The starting design is a 74-residue minibinder that lays two helices, its first and fourth, against a STAS domain-containing protein from Actinomycetes.

Target: MNTELTLDQTRSDDGALALAATGEIDLSNVGIFTAGLEAALRQTGDVLTVDLTEVNYLDSAAINALFLHADQIRIVANRLLNAILTLSGLADLVPVDIVGGSPT

Starting design: SREELRRLIYLFLKRQAETAARHFGGEVAELAGELTEENMDETVRRLIEAVSRESPEAGRNFRAMFENLMRHLQ

Co-folded model of the target and the binder:
Amino acid sequence: MNTELTLDQTRSDDGALALAATGEIDLSNVGIFTAGLEAALRQTGDVLTVDLTEVNYLDSAAINALFLHADQIRIVANRLLNAILTLSGLADLVPVDIVGGSPT
Amino acid sequence: SREELRRLIYLFLKRQAETAARHFGGEVAELAGELTEENMDETVRRLIEAVSRESPEAGRNFRAMFENLMRHLQ
Repeated sequence: MNTELTLDQTRSDDGALALAATGEIDLSNVGIFTAGLEAALRQTGDVLTVDLTEVNYLDSAAINALFLHADQIRIVANRLLNAILTLSGLADLVPVDIVGGSPT
Repeated sequence: SREELRRLIYLFLKRQAETAARHFGGEVAELAGELTEENMDETVRRLIEAVSRESPEAGRNFRAMFENLMRHLQ
């Protein structure tokens, strides 16, 4: 049974496209995430916002999928992902905005 | 602290190992079950080798992540 993941494409009032993920992204479902990411990138004329604020876990497969498109995306995430995005090196290549980033 | 960072890295790698175990079974599952904070360095290296035999791509991703994470403990 695959780890739960839901994907949704949204548009802001200015027309900017975002791919919003909910759940966890890992080896068991990264194919679904990659397909959604690539589909959204085909519809994006500039930089795609990848909204991970409802994602609680990323493994190495998920991080690699994001690395492969680093020059085409920006990330919005929650505090739970801040450590792995930083330690993996992804935050050095991709703009990352941490929502609710106050220290706890 | 370095101890807290090591524990965080262990928890991340253990979680990844458990997903790999469900996905690949066999030797991968055996090694995932043996993984502890104390044996992390050696056991994850063996696990990466086992994953690589099942899927070279999955092995490469796991190795890159492991190397990036462990660099912070040096």

The first helix reaches across the target's loop residues E24, D26, L27 and Y57 to D59, and also meets its greasy I84 and L87. The fourth lies along the target's helical S60, N64, L87 and S88. Every structure and binding effect described here is a computed prediction, not a measurement.

## Design 1: positions 5 and 68

The first swaps are L to F at position 5 and N to T at position 68. The binder's L5 rests on the target's L87, and N68 hydrogen bonds to the backbone of target S88. Computed binding drops sharply, and no reliable placement emerges. Threonine may be too short for that bond, though the bulkier phenylalanine could also be responsible.

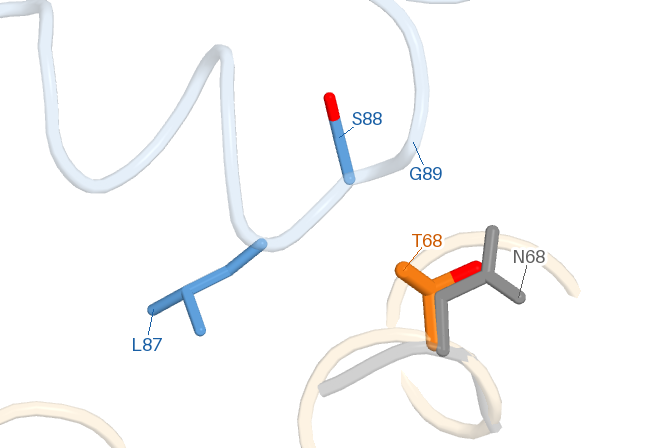
N to T at position 68, overlaid on the earlier pose near L87, S88 and G89, with the old side chain gray, the new one orange and target residues blue. Each close-up shows one of several predicted models, with close polar atoms joined by dashes; the text follows the consensus of the predictions, so the two can differ.

## Design 2: positions 16 and 57

Next come Q to I at position 16 and E to Q at position 57. The binder's Q16 hydrogen bonds with target Y57 and S60, while its E57 grazes target N64. This is expected to be a much weaker binder, with no dependable pose. Isoleucine has no side-chain hydrogen bonds to offer, a plausible cause.

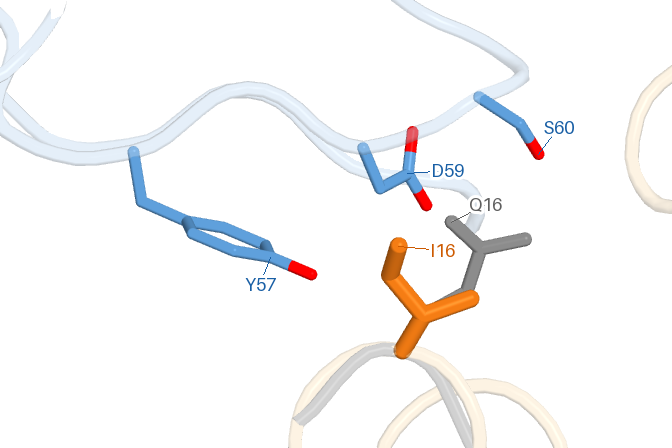
Q to I at position 16, overlaid on the earlier pose beside target Y57, D59 and S60.

## Design 3: positions 58 and 69

This design swaps A to T at position 58, which skims target L27, and L to W at position 69, which touches target L87. Computed binding falls a long way. Both new residues contact those same partners, but binder M65 loses target I84. Perhaps the added bulk nudges the fourth helix aside.

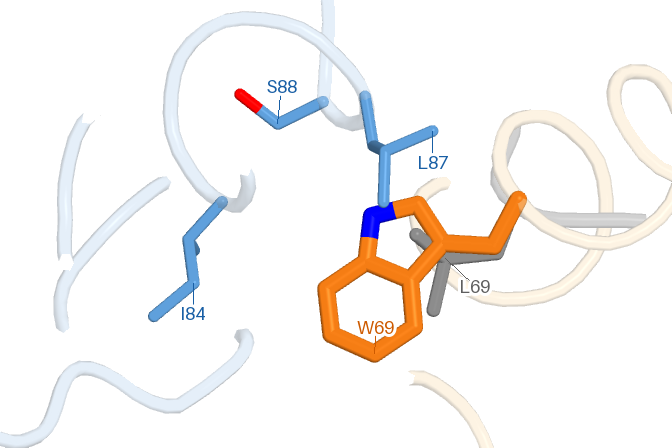
L to W at position 69, with target I84, L87 and S88.

## Design 4: position 19

The lone swap is T to Y at position 19, where threonine hydrogen bonds to target D26. The result is expected to bind far more weakly, and its placement is uncertain. A large ring probably cannot fit where the small hydroxyl meets the loop.

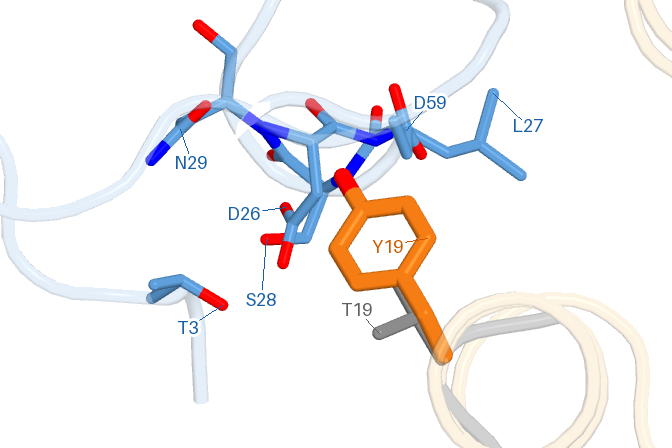
T to Y at position 19, overlaid on the earlier pose near target D26, L27 and D59.

## Design 5: position 67

Here the swap is E to R at position 67, which has no consistent contact with the target. Computed binding goes up, making this the best design so far. The arginine finds no lasting partner either, so contacts don't explain the gain. R67 carries forward.

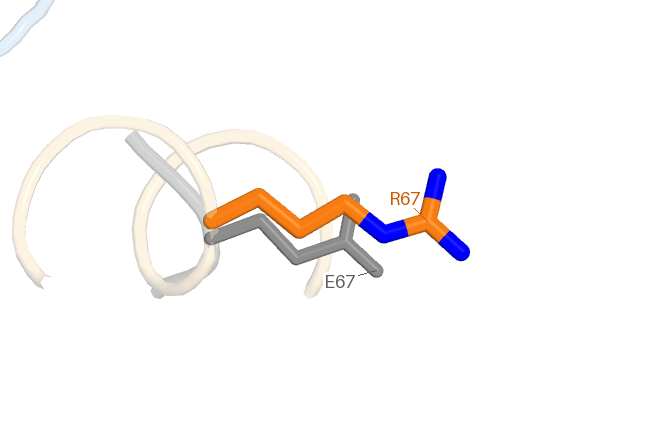
E to R at position 67, with no target residue close enough to draw.

## Design 6: positions 65 and 69

The swaps are M to L at position 65 and L to A at position 69. M65 touches target S60, I63, I84 and S88, and L69 touches target L87. The pair is expected to give a stronger binder, and both stay.

L65 keeps only the two serines, while A69 forms a backbone-to-backbone hydrogen bond with L87. Binder I9 and F12 also reach L87 as L5 slips away, and R15 gains a backbone hydrogen bond to target Y57. Smaller side chains may let the helix settle closer.

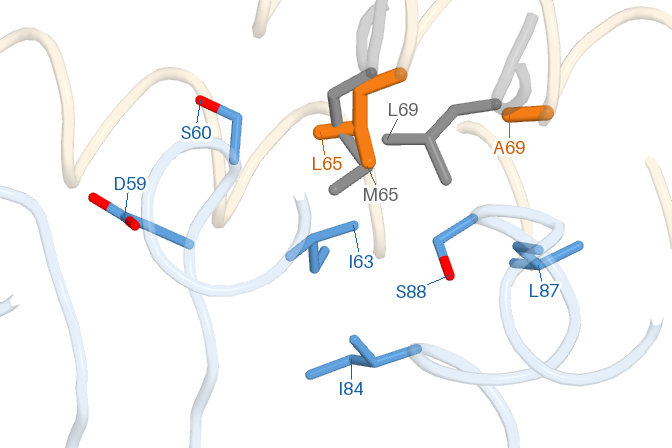
M to L at position 65 and L to A at position 69, with target S60, I84, L87 and S88.

## Design 7: positions 12 and 65

Now it is F to V at position 12 and L back to M at position 65. F12 lies against target I84 and L87, and L65 against S60 and S88. Computed binding goes down. Methionine recovers its old contacts, but valine loses I84 and may be too small for the patch. Extra contacts at one position don't guarantee a gain.

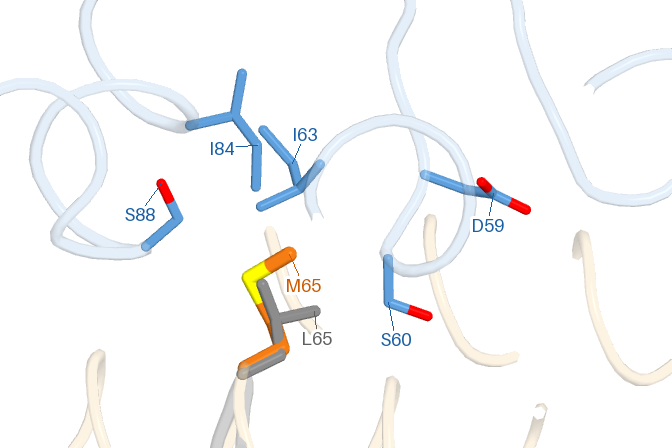
L to M at position 65, with target S60, I63, I84 and S88.

## Design 8: positions 12 and 16

This design tries F to M at position 12 and Q to M at position 16. F12 covers target I84 and L87, and Q16 now hydrogen bonds with target Y57, L58 and S60. A much weaker binder is expected. M12 keeps both partners, while M16 touches target D59 and I84 but makes no hydrogen bonds. R15's bond to Y57 goes too. Losing this polar network is the likely cost.

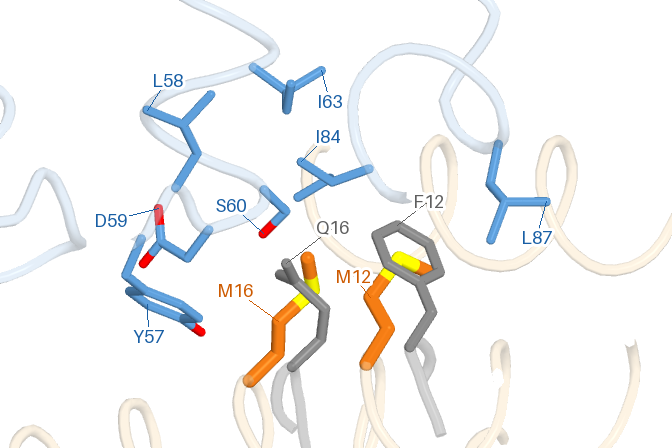
F to M at position 12 and Q to M at position 16, with target Y57, S60, I84 and L87.

## Design 9: positions 62 and 65

The swaps are F to H at position 62, which brushes target S60, and L to K at position 65, which meets S60 and S88. Computed binding plunges, leaving no trustworthy pose. Lysine may bury an unpaired charge, and histidine may disturb the binder's own packing.

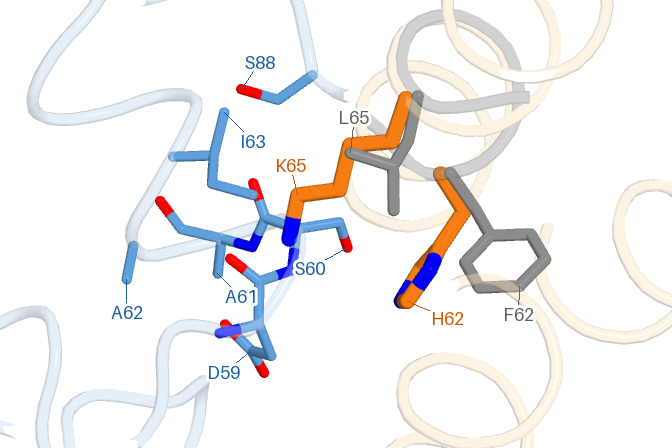
F to H at position 62 and L to K at position 65, overlaid on the earlier pose near target S60, I63 and S88.

## Design 10: positions 61 and 62

Next are N to Y at position 61, which contacts target S60 and N64, and F to I at position 62, at the fringe of S60. Against the best design so far, computed binding is far lower. Y61 adds target A61 and I62 leans on S60, but binder H72 loses target T86. The helix may tilt, trading one end's grip for the other's.

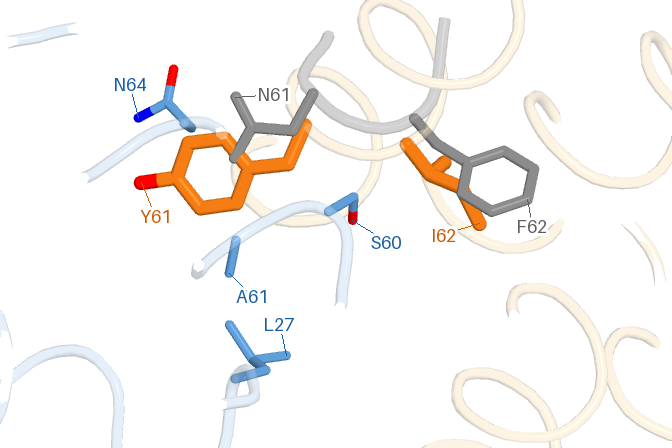
N to Y at position 61 and F to I at position 62, with target S60, A61 and N64.

## Design 11: position 72

The single swap is H to F at position 72. Histidine touches target T86 and L87 and hydrogen bonds to T86's backbone. Computed binding is about level, so histidine stays. Phenylalanine keeps both contacts without the bond, and binder R71 gains a salt bridge to target D92, which may offset the loss.

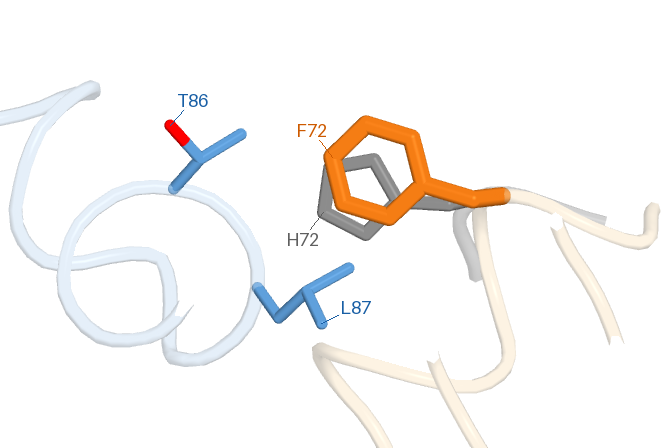
H to F at position 72, with target T86 and L87.

## Design 12: positions 62 and 68

This one pairs F to H at position 62, just within reach of target S60, with N to L at position 68, which bonds to target S88's backbone. It is expected to be a far weaker binder and has no settled pose. Leucine cannot make that hydrogen bond, but H62 also featured in an earlier drop, so the cause is ambiguous.

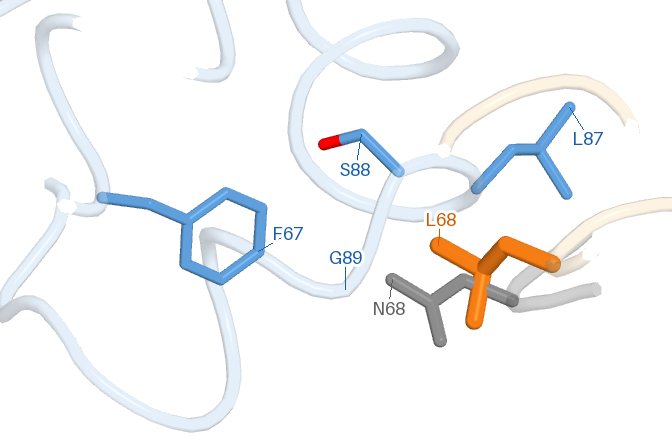
N to L at position 68, overlaid on the earlier pose near target F67, L87 and S88.

## Design 13: positions 12 and 16

The swaps are F to R at position 12, over target I84 and L87, and Q to L at position 16, bonded to target Y57, L58 and S60. Computed binding goes down steeply, and the pose is unresolved. A charge on the greasy patch and a hydrocarbon at the polar site could each be mismatched.

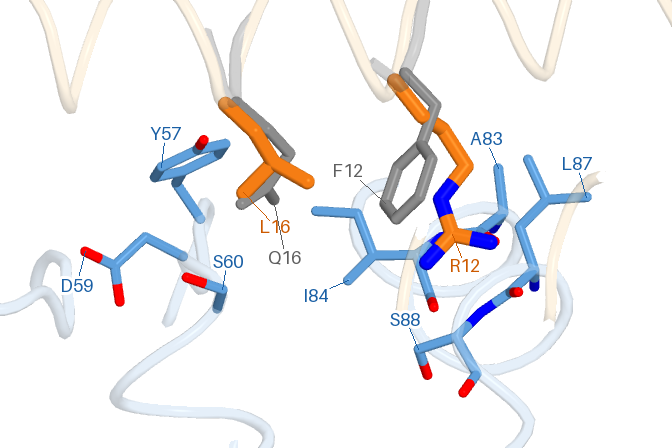
F to R at position 12 and Q to L at position 16, overlaid on the earlier pose near target Y57, S60, I84 and L87.

## Design 14: positions 15 and 62

Here we have R to V at position 15 and F to T at position 62. R15 lies along target Y57 and makes a backbone hydrogen bond with it, while F62 grazes target S60. Much weaker binding is expected. T62 still only grazes S60, V15 hardly reaches Y57, and binder Q16 and T19 lose target D59. Arginine's length may help hold this stretch down.

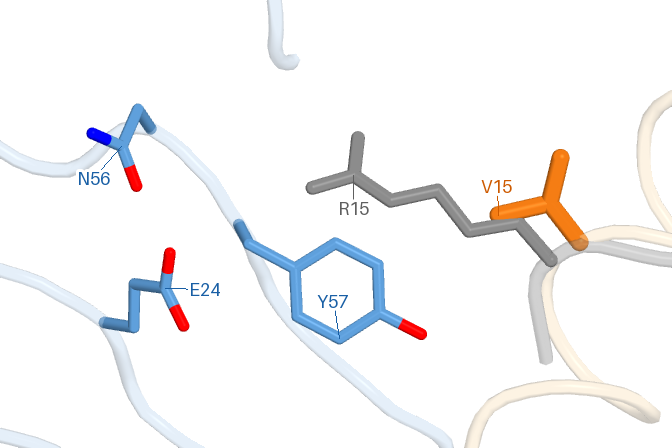
R to V at position 15, with target E24, N56 and Y57.

## Design 15: positions 5 and 15

This design swaps L to A at position 5, now only lightly touching target L87, and R to H at position 15, against target Y57. Computed binding falls heavily, with no credible placement. Histidine lacks arginine's reach and steady charge, though trimming L5 may matter too.

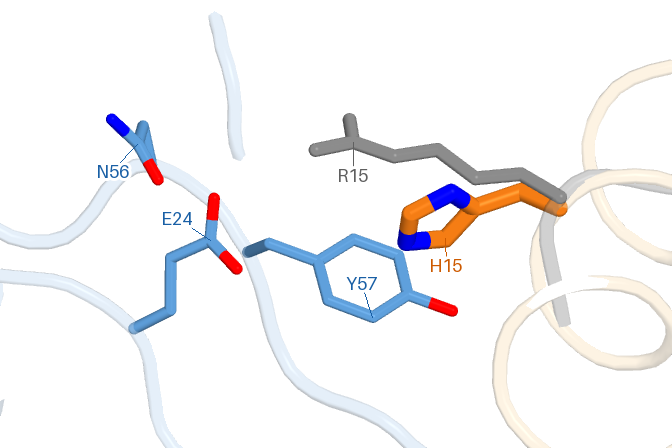
R to H at position 15, overlaid on the earlier pose near target E24, N56 and Y57.

## Design 16: positions 12 and 16

The swaps are F to I at position 12, on target I84 and L87, and Q to N at position 16, bonded to target Y57, L58 and S60. Computed binding goes up, and both are kept. I12 adds target A83, and N16 hydrogen bonds with Y57 and with S60's backbone and side chain, although binder H72 loses target T86. Each swap preserves its site's chemistry in a smaller shape, which probably fits better. Neither is tested alone.

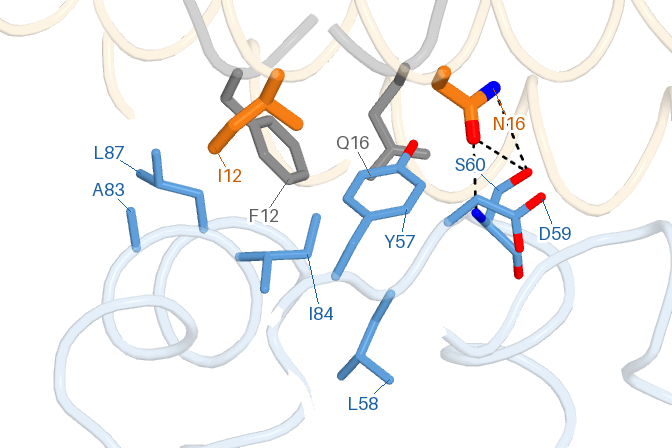
F to I at position 12 and Q to N at position 16, with target Y57, S60, A83, I84 and L87.

## What the target wants

Design 16 is the overall best, carrying I12, N16, L65, R67 and A69. It is expected to be a much stronger binder than the start, and its interface is modelled with confidence.

Final design: SREELRRLIYLILKRNAETAARHFGGEVAELAGELTEENMDETVRRLIEAVSRESPEAGRNFRALFRNAMRHLQ

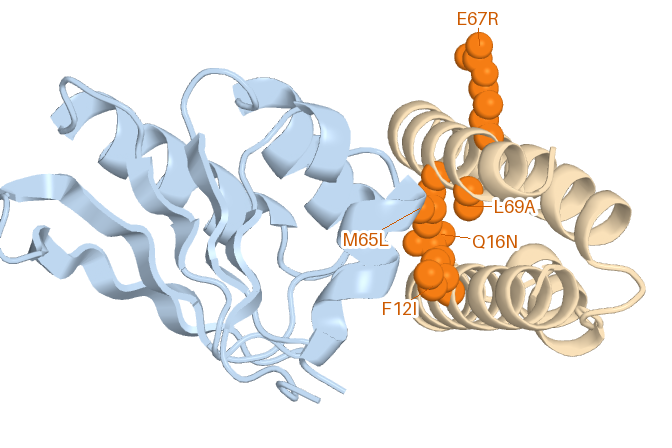
The final complex, with the target pale blue, the binder pale orange and side chains that differ from the start as orange spheres.

The predictions favor hydrophobic cover for the target's A83, I84 and L87, supplied by binder L5, L8 and I12. Beside the target's Y57 and S60 they favor an amide at position 16, with R15 lying along Y57 and salt bridging to target E24. Position 19 does better with compact threonine than with tyrosine.

On the fourth helix, they favor leucine at 65 together with alanine at 69, whose backbone bonds to target L87, and asparagine at 68 for the backbone of target S88. Position 72 accepts histidine or phenylalanine, and arginine helps at 67 for unclear reasons.

They disfavor designs with a charge at 12 or 65, a hydrocarbon at 16, a large ring at 19, 61 or 69, or a replacement for R15, F62 or N68. Most of these swaps come in pairs, so the warning about any single position is tentative.